# Replacing residues in a minibinder against ribosomal protein uL18

The target is large ribosomal subunit protein uL18 from the Patescibacteria group, possibly one domain of it: MNRTRQTQSQIRSQRNRSKVKRFSNRVRLLVSRSNKHIIAQLIDQENKTLITIDDKAIKSDKKMTKTEKSLELGKVVAQKAKEQKIKELVFDRGAYKYHGRVKAVCEGAREGGVTI

The starting binder has 69 residues: GPGEIPLNEVLEQLSDAELDRLMRRQVRLNMEDYPGVTDAKFERYMAEVLNDPELYSMYALAAAAEAAQ

Predicted structure:
Amino acid sequence: MNRTRQTQSQIRSQRNRSKVKRFSNRVRLLVSRSNKHIIAQLIDQENKTLITIDDKAIKSDKKMTKTEKSLELGKVVAQKAKEQKIKELVFDRGAYKYHGRVKAVCEGAREGGVTI
Amino acid sequence: GPGEIPLNEVLEQLSDAELDRLMRRQVRLNMEDYPGVTDAKFERYMAEVLNDPELYSMYALAAAAEAAQ
Repeated sequence: MNRTRQTQSQIRSQRNRSKVKRFSNRVRLLVSRSNKHIIAQLIDQENKTLITIDDKAIKSDKKMTKTEKSLELGKVVAQKAKEQKIKELVFDRGAYKYHGRVKAVCEGAREGGVTI
Repeated sequence: GPGEIPLNEVLEQLSDAELDRLMRRQVRLNMEDYPGVTDAKFERYMAEVLNDPELYSMYALAAAAEAAQ
């Protein structure tokens, strides 16, 4: 019964989808990766993206390490959050471990004055 | 850049196979910064993602955001 196996896989996927909360009490900061870049996204209480910024948006005449760019990305996130009157974010970790560049984004946002 | 994207609607329009593929892609991309990641470690973490509602929600929304771009 090959249809039965595919149906069971589909049922498991549909049950997993019900785990997604369709709303939250706070705006969330999701830090994730694209191919060569780190991405910061603000996601509102109804799971709508408010802002997507990646480290390509960090332009400088001086050379910056990837960690320095990530810190600056966090500060830009904080600036954008404040422009929308958002003072507090829940860190919605997209990284396997809280480390390195992901940590730098979070620290940059805190330095920018947003509570995380 | 693009305006607000309603991720709940994007998520509902993804097929089960596409959501699984995109979630696995997002997990893989997030693990690339760390040395020593093996297929075994990926599968163990993926199992955690599928069984933890908070992790599942984060990666499903990230997958929907990628699909909308």

The site spans a basic target helix bearing R17 and V20, strands bearing L30 and R33, and loops around N47 and Y96. All structures and effects on binding described here are computed, not measured. Each mutant is built on the incumbent, the best design so far, and replacement positions always refer to the binder.

## I to W at position 5

Binder I5 lies in the opening loop and hydrogen bonds through its backbone to target T49. The predicted effect of tryptophan on binding is negative, so the starting design stays. The mutant has no reliable placement. Backbone bonds alone do not explain this, though the bulky ring may be hard to accommodate.

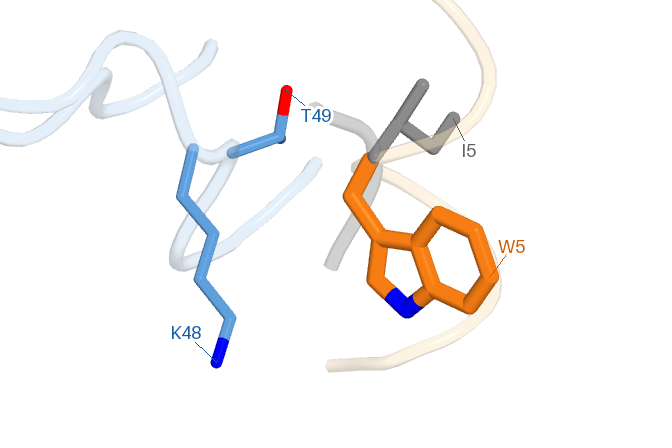
I to W at position 5, with the old side chain gray, the new one orange, and target K48 and T49 blue. Dashes in these pictures mark polar contacts in a single prediction; the text follows the consensus of the predictions, so the two can differ.

## N to Y at position 8, D to T at 16, Q to S at 69

Binder N8, in helix 1, hydrogen bonds to target R22, E46 and N47. Binder D16 pairs with target R17, while the terminal Q69 grazes target Q41 and T52. Scoring places this mutant below the incumbent, with an uncertain pose. Losing the amide's bonds or the salt bridge could be responsible.

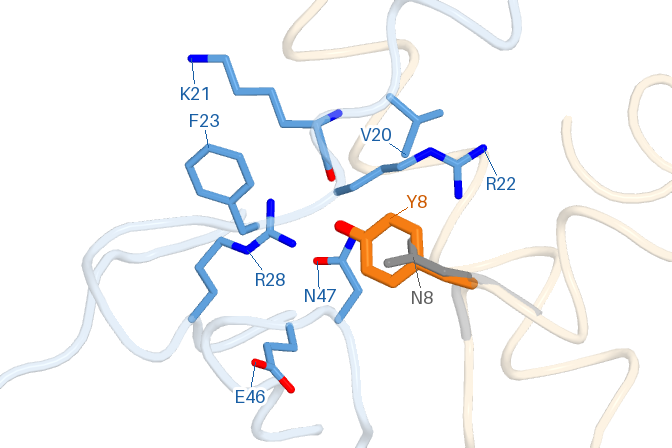
N to Y at position 8, overlaid on the earlier pose near target R22, E46 and N47.

## Y to R at position 45

Binder Y45, in helix 3, rests against target Y96. Introducing arginine lowers predicted affinity. It forms a salt bridge with target D92, and others appear elsewhere, but binder M31 and Y34 also lose contact with target Y96. The new charge pairs apparently fail to make up for the packing around that ring.

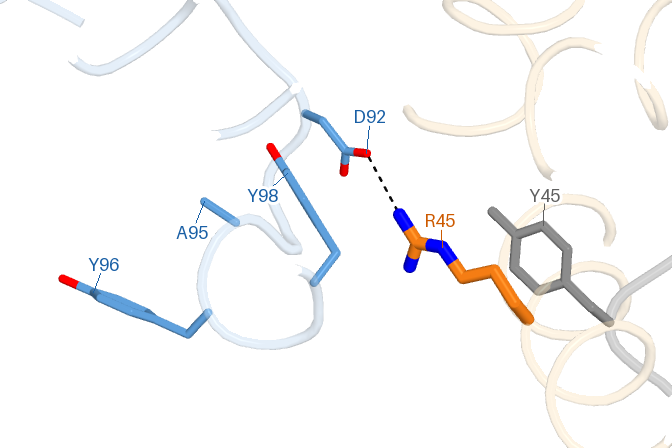
Y to R at position 45, with target D92, A95, Y96 and Y98.

## L to I at position 11

Binder L11, in helix 1, touches target V20 and makes a backbone hydrogen bond to target R17. Modelled binding with isoleucine is worse than the incumbent's. The new residue has no lasting contact, the binder shifts, and its hold on target T49 is lost. Branching next to the backbone probably fits this helix less well.

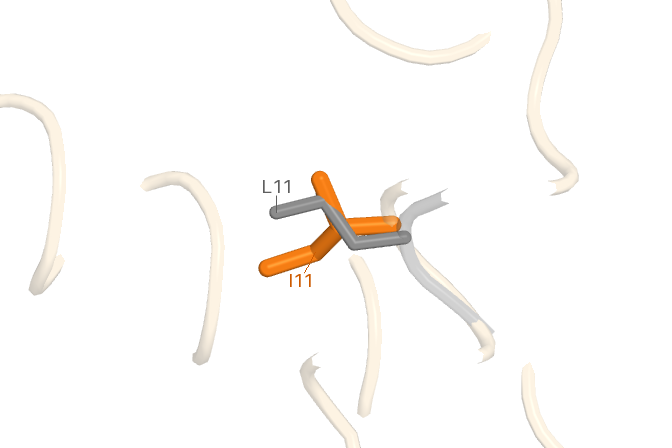
L to I at position 11, with the old binder overlaid on the new pose and no target residue near enough to draw.

## I to K at position 5, D to A at 33

Binder I5 bonds to target T49, and D33, in binder helix 2, forms salt bridges with target R33 and R101. The pair is predicted to leave binding about unchanged, and the incumbent stays. The pose is different, however: the lysine brushes target Q14, and the alanine meets target I53 and K80. This tie therefore says little about whether the original pose can spare either residue.

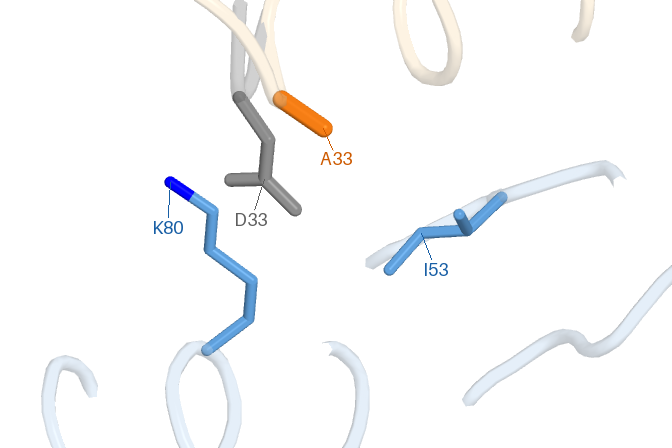
D to A at position 33, with the old binder overlaid on the new pose near target I53 and K80.

## I to N at position 5, L to N at 7

Binder I5 and L7 pair their backbones with target T49 and N47, and the leucine also nestles against target I43, N47 and T49. For two asparagines, the model expects binding to fall sharply. No dependable pose emerges. Nonpolar side chains may help position and shelter these backbone bonds.

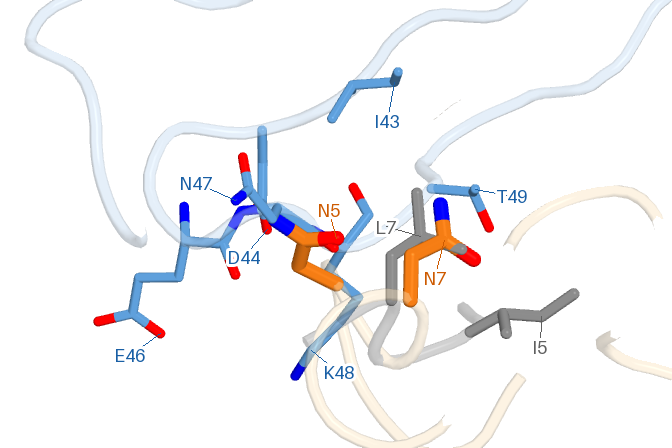
I to N at position 5 and L to N at 7, overlaid on the earlier pose near target I43, N47 and T49.

## P to D at position 6

Binder P6, in the opening loop, only skims target N47 and K48. The computed effect of aspartate on binding is positive, and this mutant becomes the incumbent. The aspartate packs against target K48. No salt bridge appears, but a negative charge near lysine, or a backbone freed from proline's ring, could help.

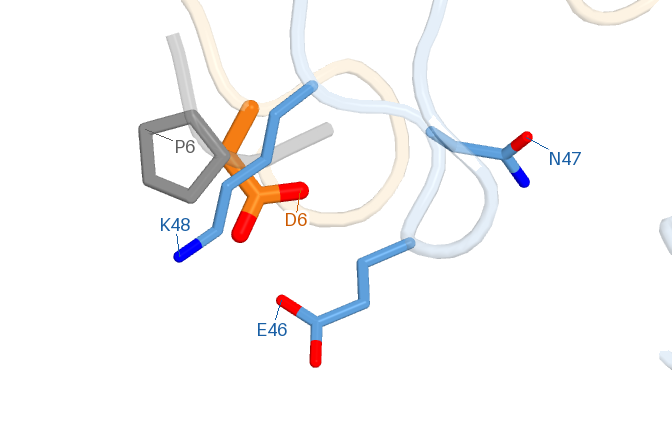
P to D at position 6, with target E46, N47 and K48.

## Y to G at position 34, E to R at 54

Binder Y34, in helix 2, leans on target Y96 and H99, while E54, in binder helix 4, sits near the similarly charged target D92. Scoring places the pair above the incumbent, and both are carried forward.

The glycine hardly reaches target H99, the arginine lies against target D92, and binder Q26, D33 and L50 gain contacts with target S32, R101 and N16, respectively. Relief of repulsion and removal of a bulky ring are both plausible causes.

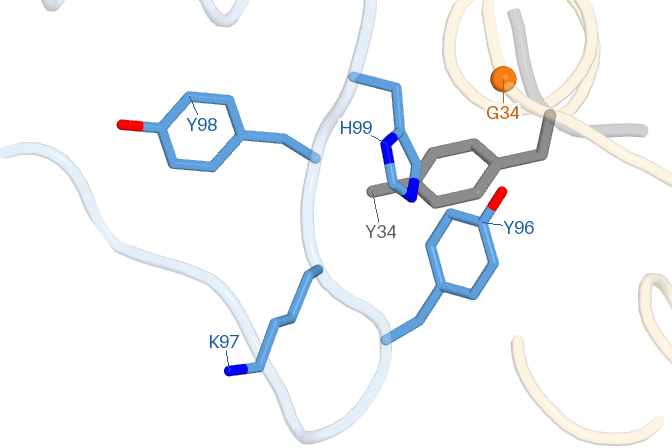
Y to G at position 34, with target Y96, K97, Y98 and H99.

## S to T at position 57

Binder S57, in helix 4, touches target V20 and hydrogen bonds to target R28. Introducing threonine keeps predicted affinity about the same, so serine stays. Threonine retains the V20 contact but not the hydrogen bond, which suggests that this bond contributes little.

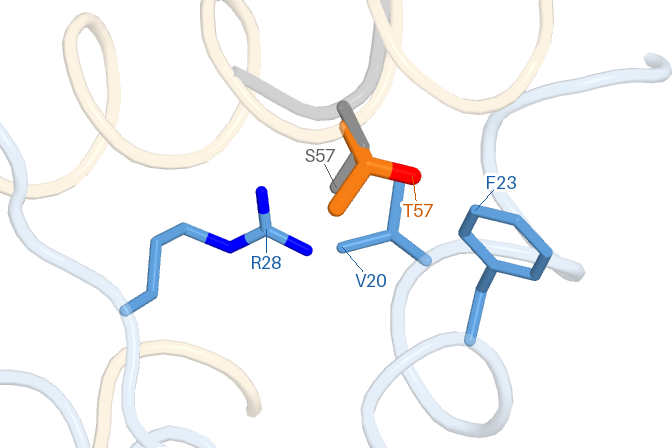
S to T at position 57, with target V20, F23 and R28.

## N to E at position 51

Binder N51, in helix 3, makes glancing contact with target R12. Modelled binding with glutamate is on par with that of the incumbent, which is retained. The glutamate finds no steady partner: placing an acid near an arginine does not guarantee a salt bridge.

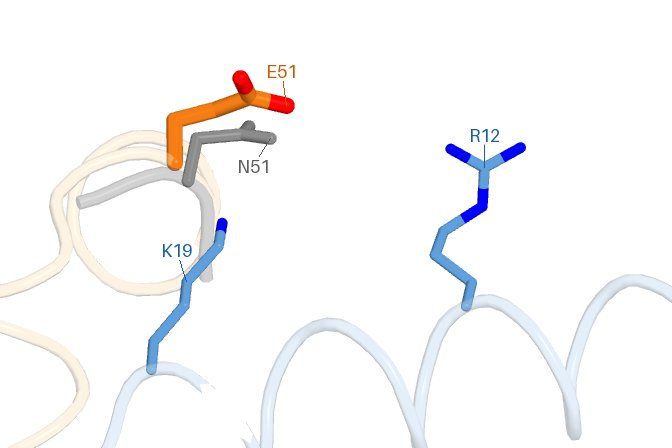
N to E at position 51, with target R12 and K19.

## D to I at position 33, P to D at 53, L to T at 61

Binder D33 bridges target R33 and R101. In binder helix 4, P53 touches target K19 and F23, and L61 touches target V20, L30 and N47. Against the incumbent, this mutant is predicted to be a far poorer binder, and it cannot be placed reliably. Removing a paired charge while making nonpolar contacts more polar likely mismatches both surfaces.

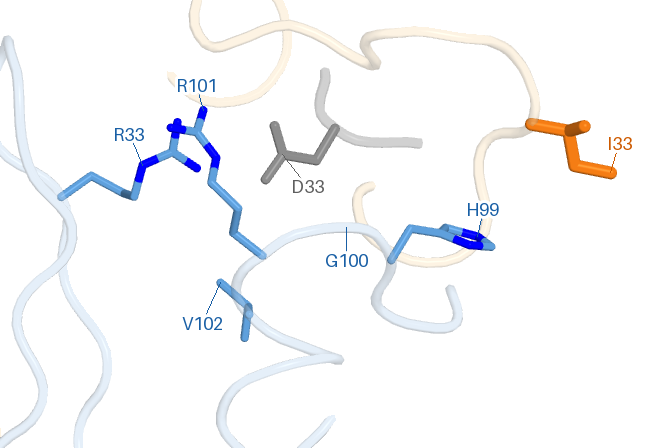
D to I at position 33, overlaid on the earlier pose near target R33, G100 and R101.

## L to Q at position 19, S to W at 57

Binder L19, in helix 2, lies along target R17, and binder S57 contacts target V20 and R28. The model expects binding to fall steeply, and the pose becomes uncertain. Tryptophan may overfill a space that accepts serine or threonine, although losing the leucine could matter too.

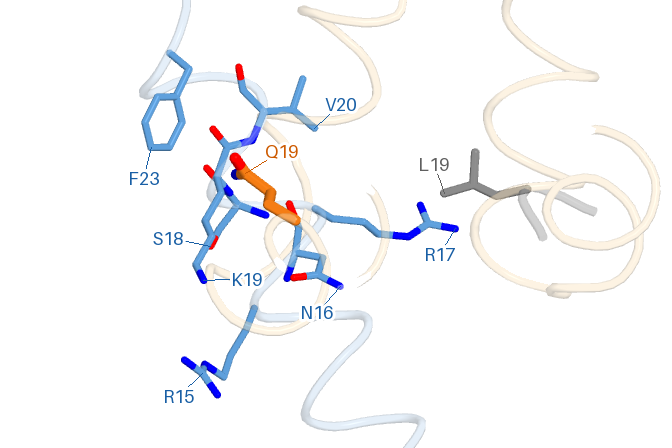
L to Q at position 19, overlaid on the earlier pose near target N16, R17 and V20.

## L to A at position 7, N to H at 8, P to Y at 35

Binder L7 and N8 hold the target loop at E46, N47 and T49, while P35, in a binder loop, touches target H99. The predicted effect on binding is strongly negative, with no trustworthy pose. Shortening the leucine and replacing its neighbor's amide may loosen that hold, but the tyrosine's share is unknown.

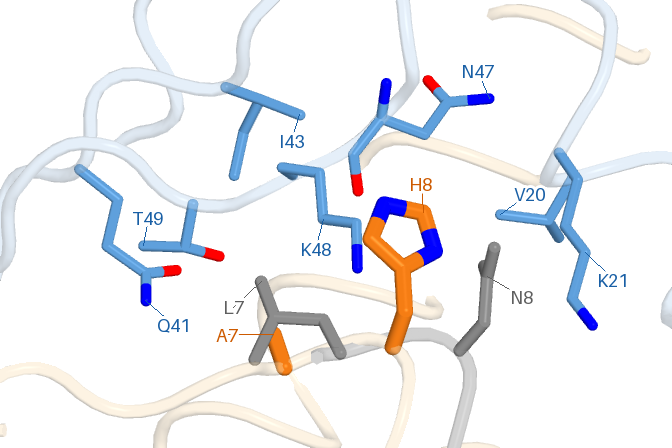
L to A at position 7 and N to H at 8, with target I43, N47, K48 and T49.

## R to W at position 25, P to V at 53, A to M at 65

Binder R25, in helix 2, hydrogen bonds to target N35. In binder helix 4, P53 meets target K19 and F23, and A65 just reaches target L30, S32 and Q41. Scoring places the mutant far below the incumbent, and its placement is unresolved. A lost hydrogen bond or added nonpolar bulk could explain this.

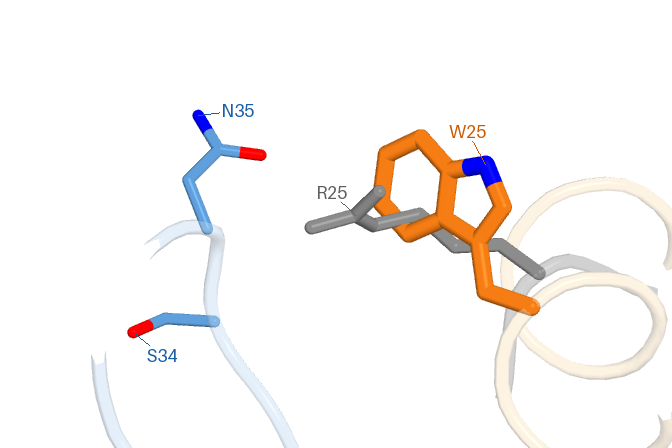
R to W at position 25, overlaid on the earlier pose near target S34 and N35.

## L to P at position 7, D to I at 33

Binder L7 shares a backbone hydrogen bond with target N47, and binder D33 pairs with target R33 and R101. Introducing these replacements greatly lowers predicted affinity and leaves no convincing pose. Proline lacks a backbone amide hydrogen and isoleucine has no charge, so two separate attachments may weaken together.

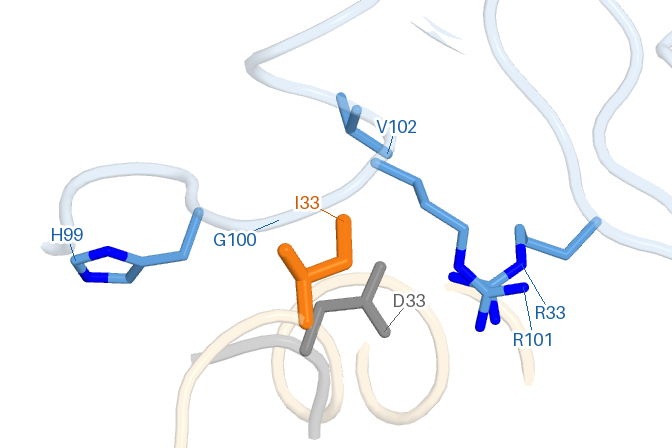
D to I at position 33, overlaid on the earlier pose beside target R33, H99 and R101.

## L to Y at position 7, Y to V at 45, N to E at 51

Binder L7 contacts target N47 and T49, binder Y45 meets target Y96, and binder N51 grazes target R12. Computed binding is much worse than the incumbent's, with no settled pose. Since the glutamate is neutral alone, suspicion falls on the ring added at position 7 or the one removed at 45.

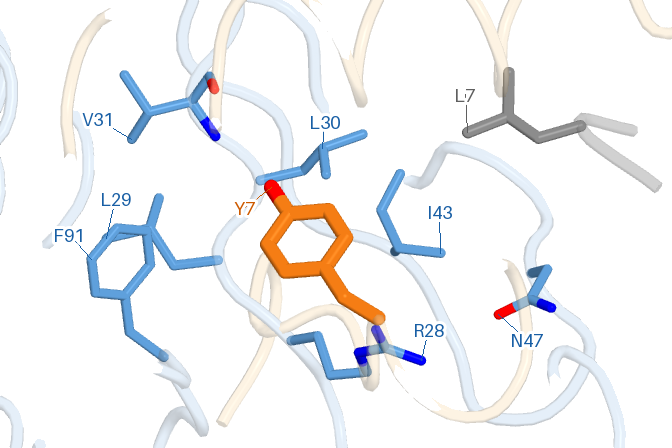
L to Y at position 7, overlaid on the earlier pose near target L30, I43 and N47.

## L to D at position 50, S to V at 57, A to D at 60

Binder L50, in helix 3, bonds through its backbone to target N16. Binder S57 contacts target V20 and R28, and binder A60 lightly touches the same valine. This combination is predicted to make a much poorer binder than the incumbent.

The pose shifts. Binder D50 forms a salt bridge with target R12, the new valine's backbone bonds to target N16, and binder D60 skims target S32 and I39, while binder L7 leaves target T49. Charge introduced beside nonpolar target V20 may help drive the move.

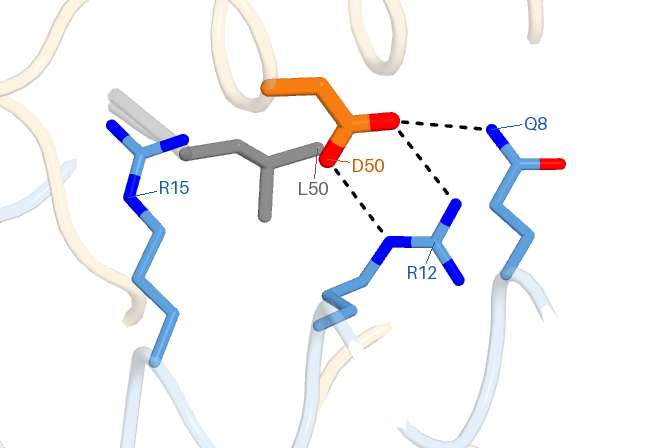
L to D at position 50, with target Q8, R12 and R15.

## P to G at position 35, R to E at 54, L to A at 55

Binder P35 touches target H99. In binder helix 4, R54 rests on target D92, and L55 on target R93 and G94. For these replacements, the model expects binding to rise, and the mutant becomes the incumbent.

The glycine has no stable contact. The restored glutamate packs against target R93 and bonds to the backbone of target G94, the alanine meets target A95 and Y96, and binder Y45 gains contacts with target A95. A smaller residue at 55 may let this loop settle closer. The best charge at 54 may thus depend on its neighbors, though no replacement is tested alone.

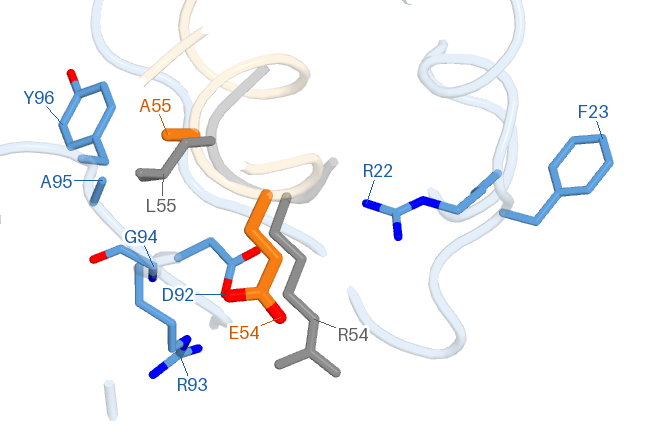
R to E at position 54 and L to A at 55, with target D92, R93, G94, A95 and Y96.

## Y to A at position 45, A to R at 62

Binder Y45 now packs against target A95 and K97 and bonds to their backbones, while A62, in binder helix 4, touches target S32. The predicted effect on binding is strongly negative, so the incumbent stays.

The alanine touches target Y96, and the arginine contacts target L30 and V31, but hydrogen bonds to target S9 and H99 vanish elsewhere. Losing the tyrosine probably contributes, as its earlier replacement with arginine suggests, and the long side chain at 62 may also crowd the strand.

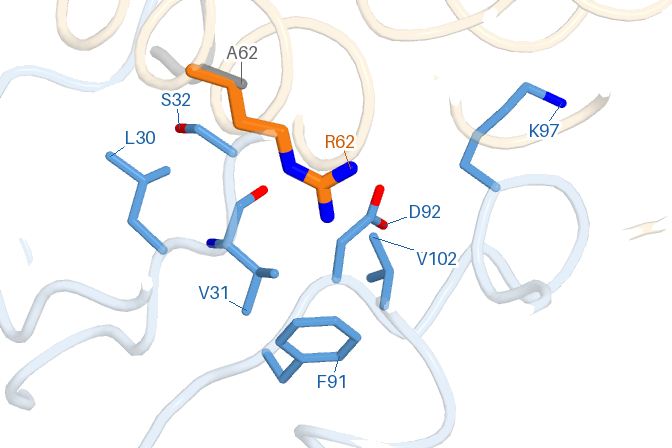
A to R at position 62, with target L30, V31 and S32.

## The resulting design and the target's preferences

The best design overall is: GPGEIDLNEVLEQLSDAELDRLMRRQVRLNMEDGGGVTDAKFERYMAEVLNDPEAYSMYALAAAAEAAQ

It carries P to D at position 6, Y to G at 34, P to G at 35 and L to A at 55, with position 54 back at glutamate. It is predicted to bind far better than the start, and its interface is modelled with confidence.

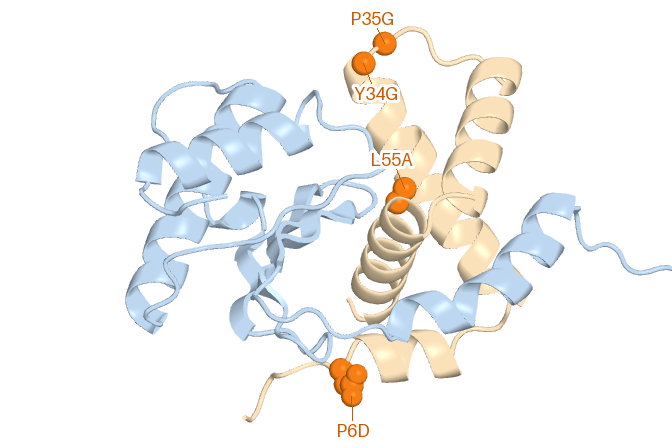
The final complex, with the target pale blue, the binder pale orange, and side chains that differ from the start as orange spheres.

The predictions favor a binder whose I5 and L7 pair their backbones with target T49 and N47, supported by aspartate at 6 and a hydrogen-bonding amide at 8. Around target R17 and V20, they favor leucines at 11, 19 and 61, an acid at 16 and a small residue at 57. Aspartate at 33 suits target R33 and R101 in this pose. Along the target loop from G94 to H99, the preferred combination is tyrosine at 45, alanine at 55 and glycines at 34 and 35.

The predictions disfavor tryptophan at 5, isoleucine at 11 and loss of the tyrosine at 45. With less certainty, because the replacements come in groups, they also argue against replacing leucine at 7, placing isoleucine at 33, or adding bulk or charge to the face of helix 4 at 57, 60 and 62. A new salt bridge is not expected to help when it costs established packing.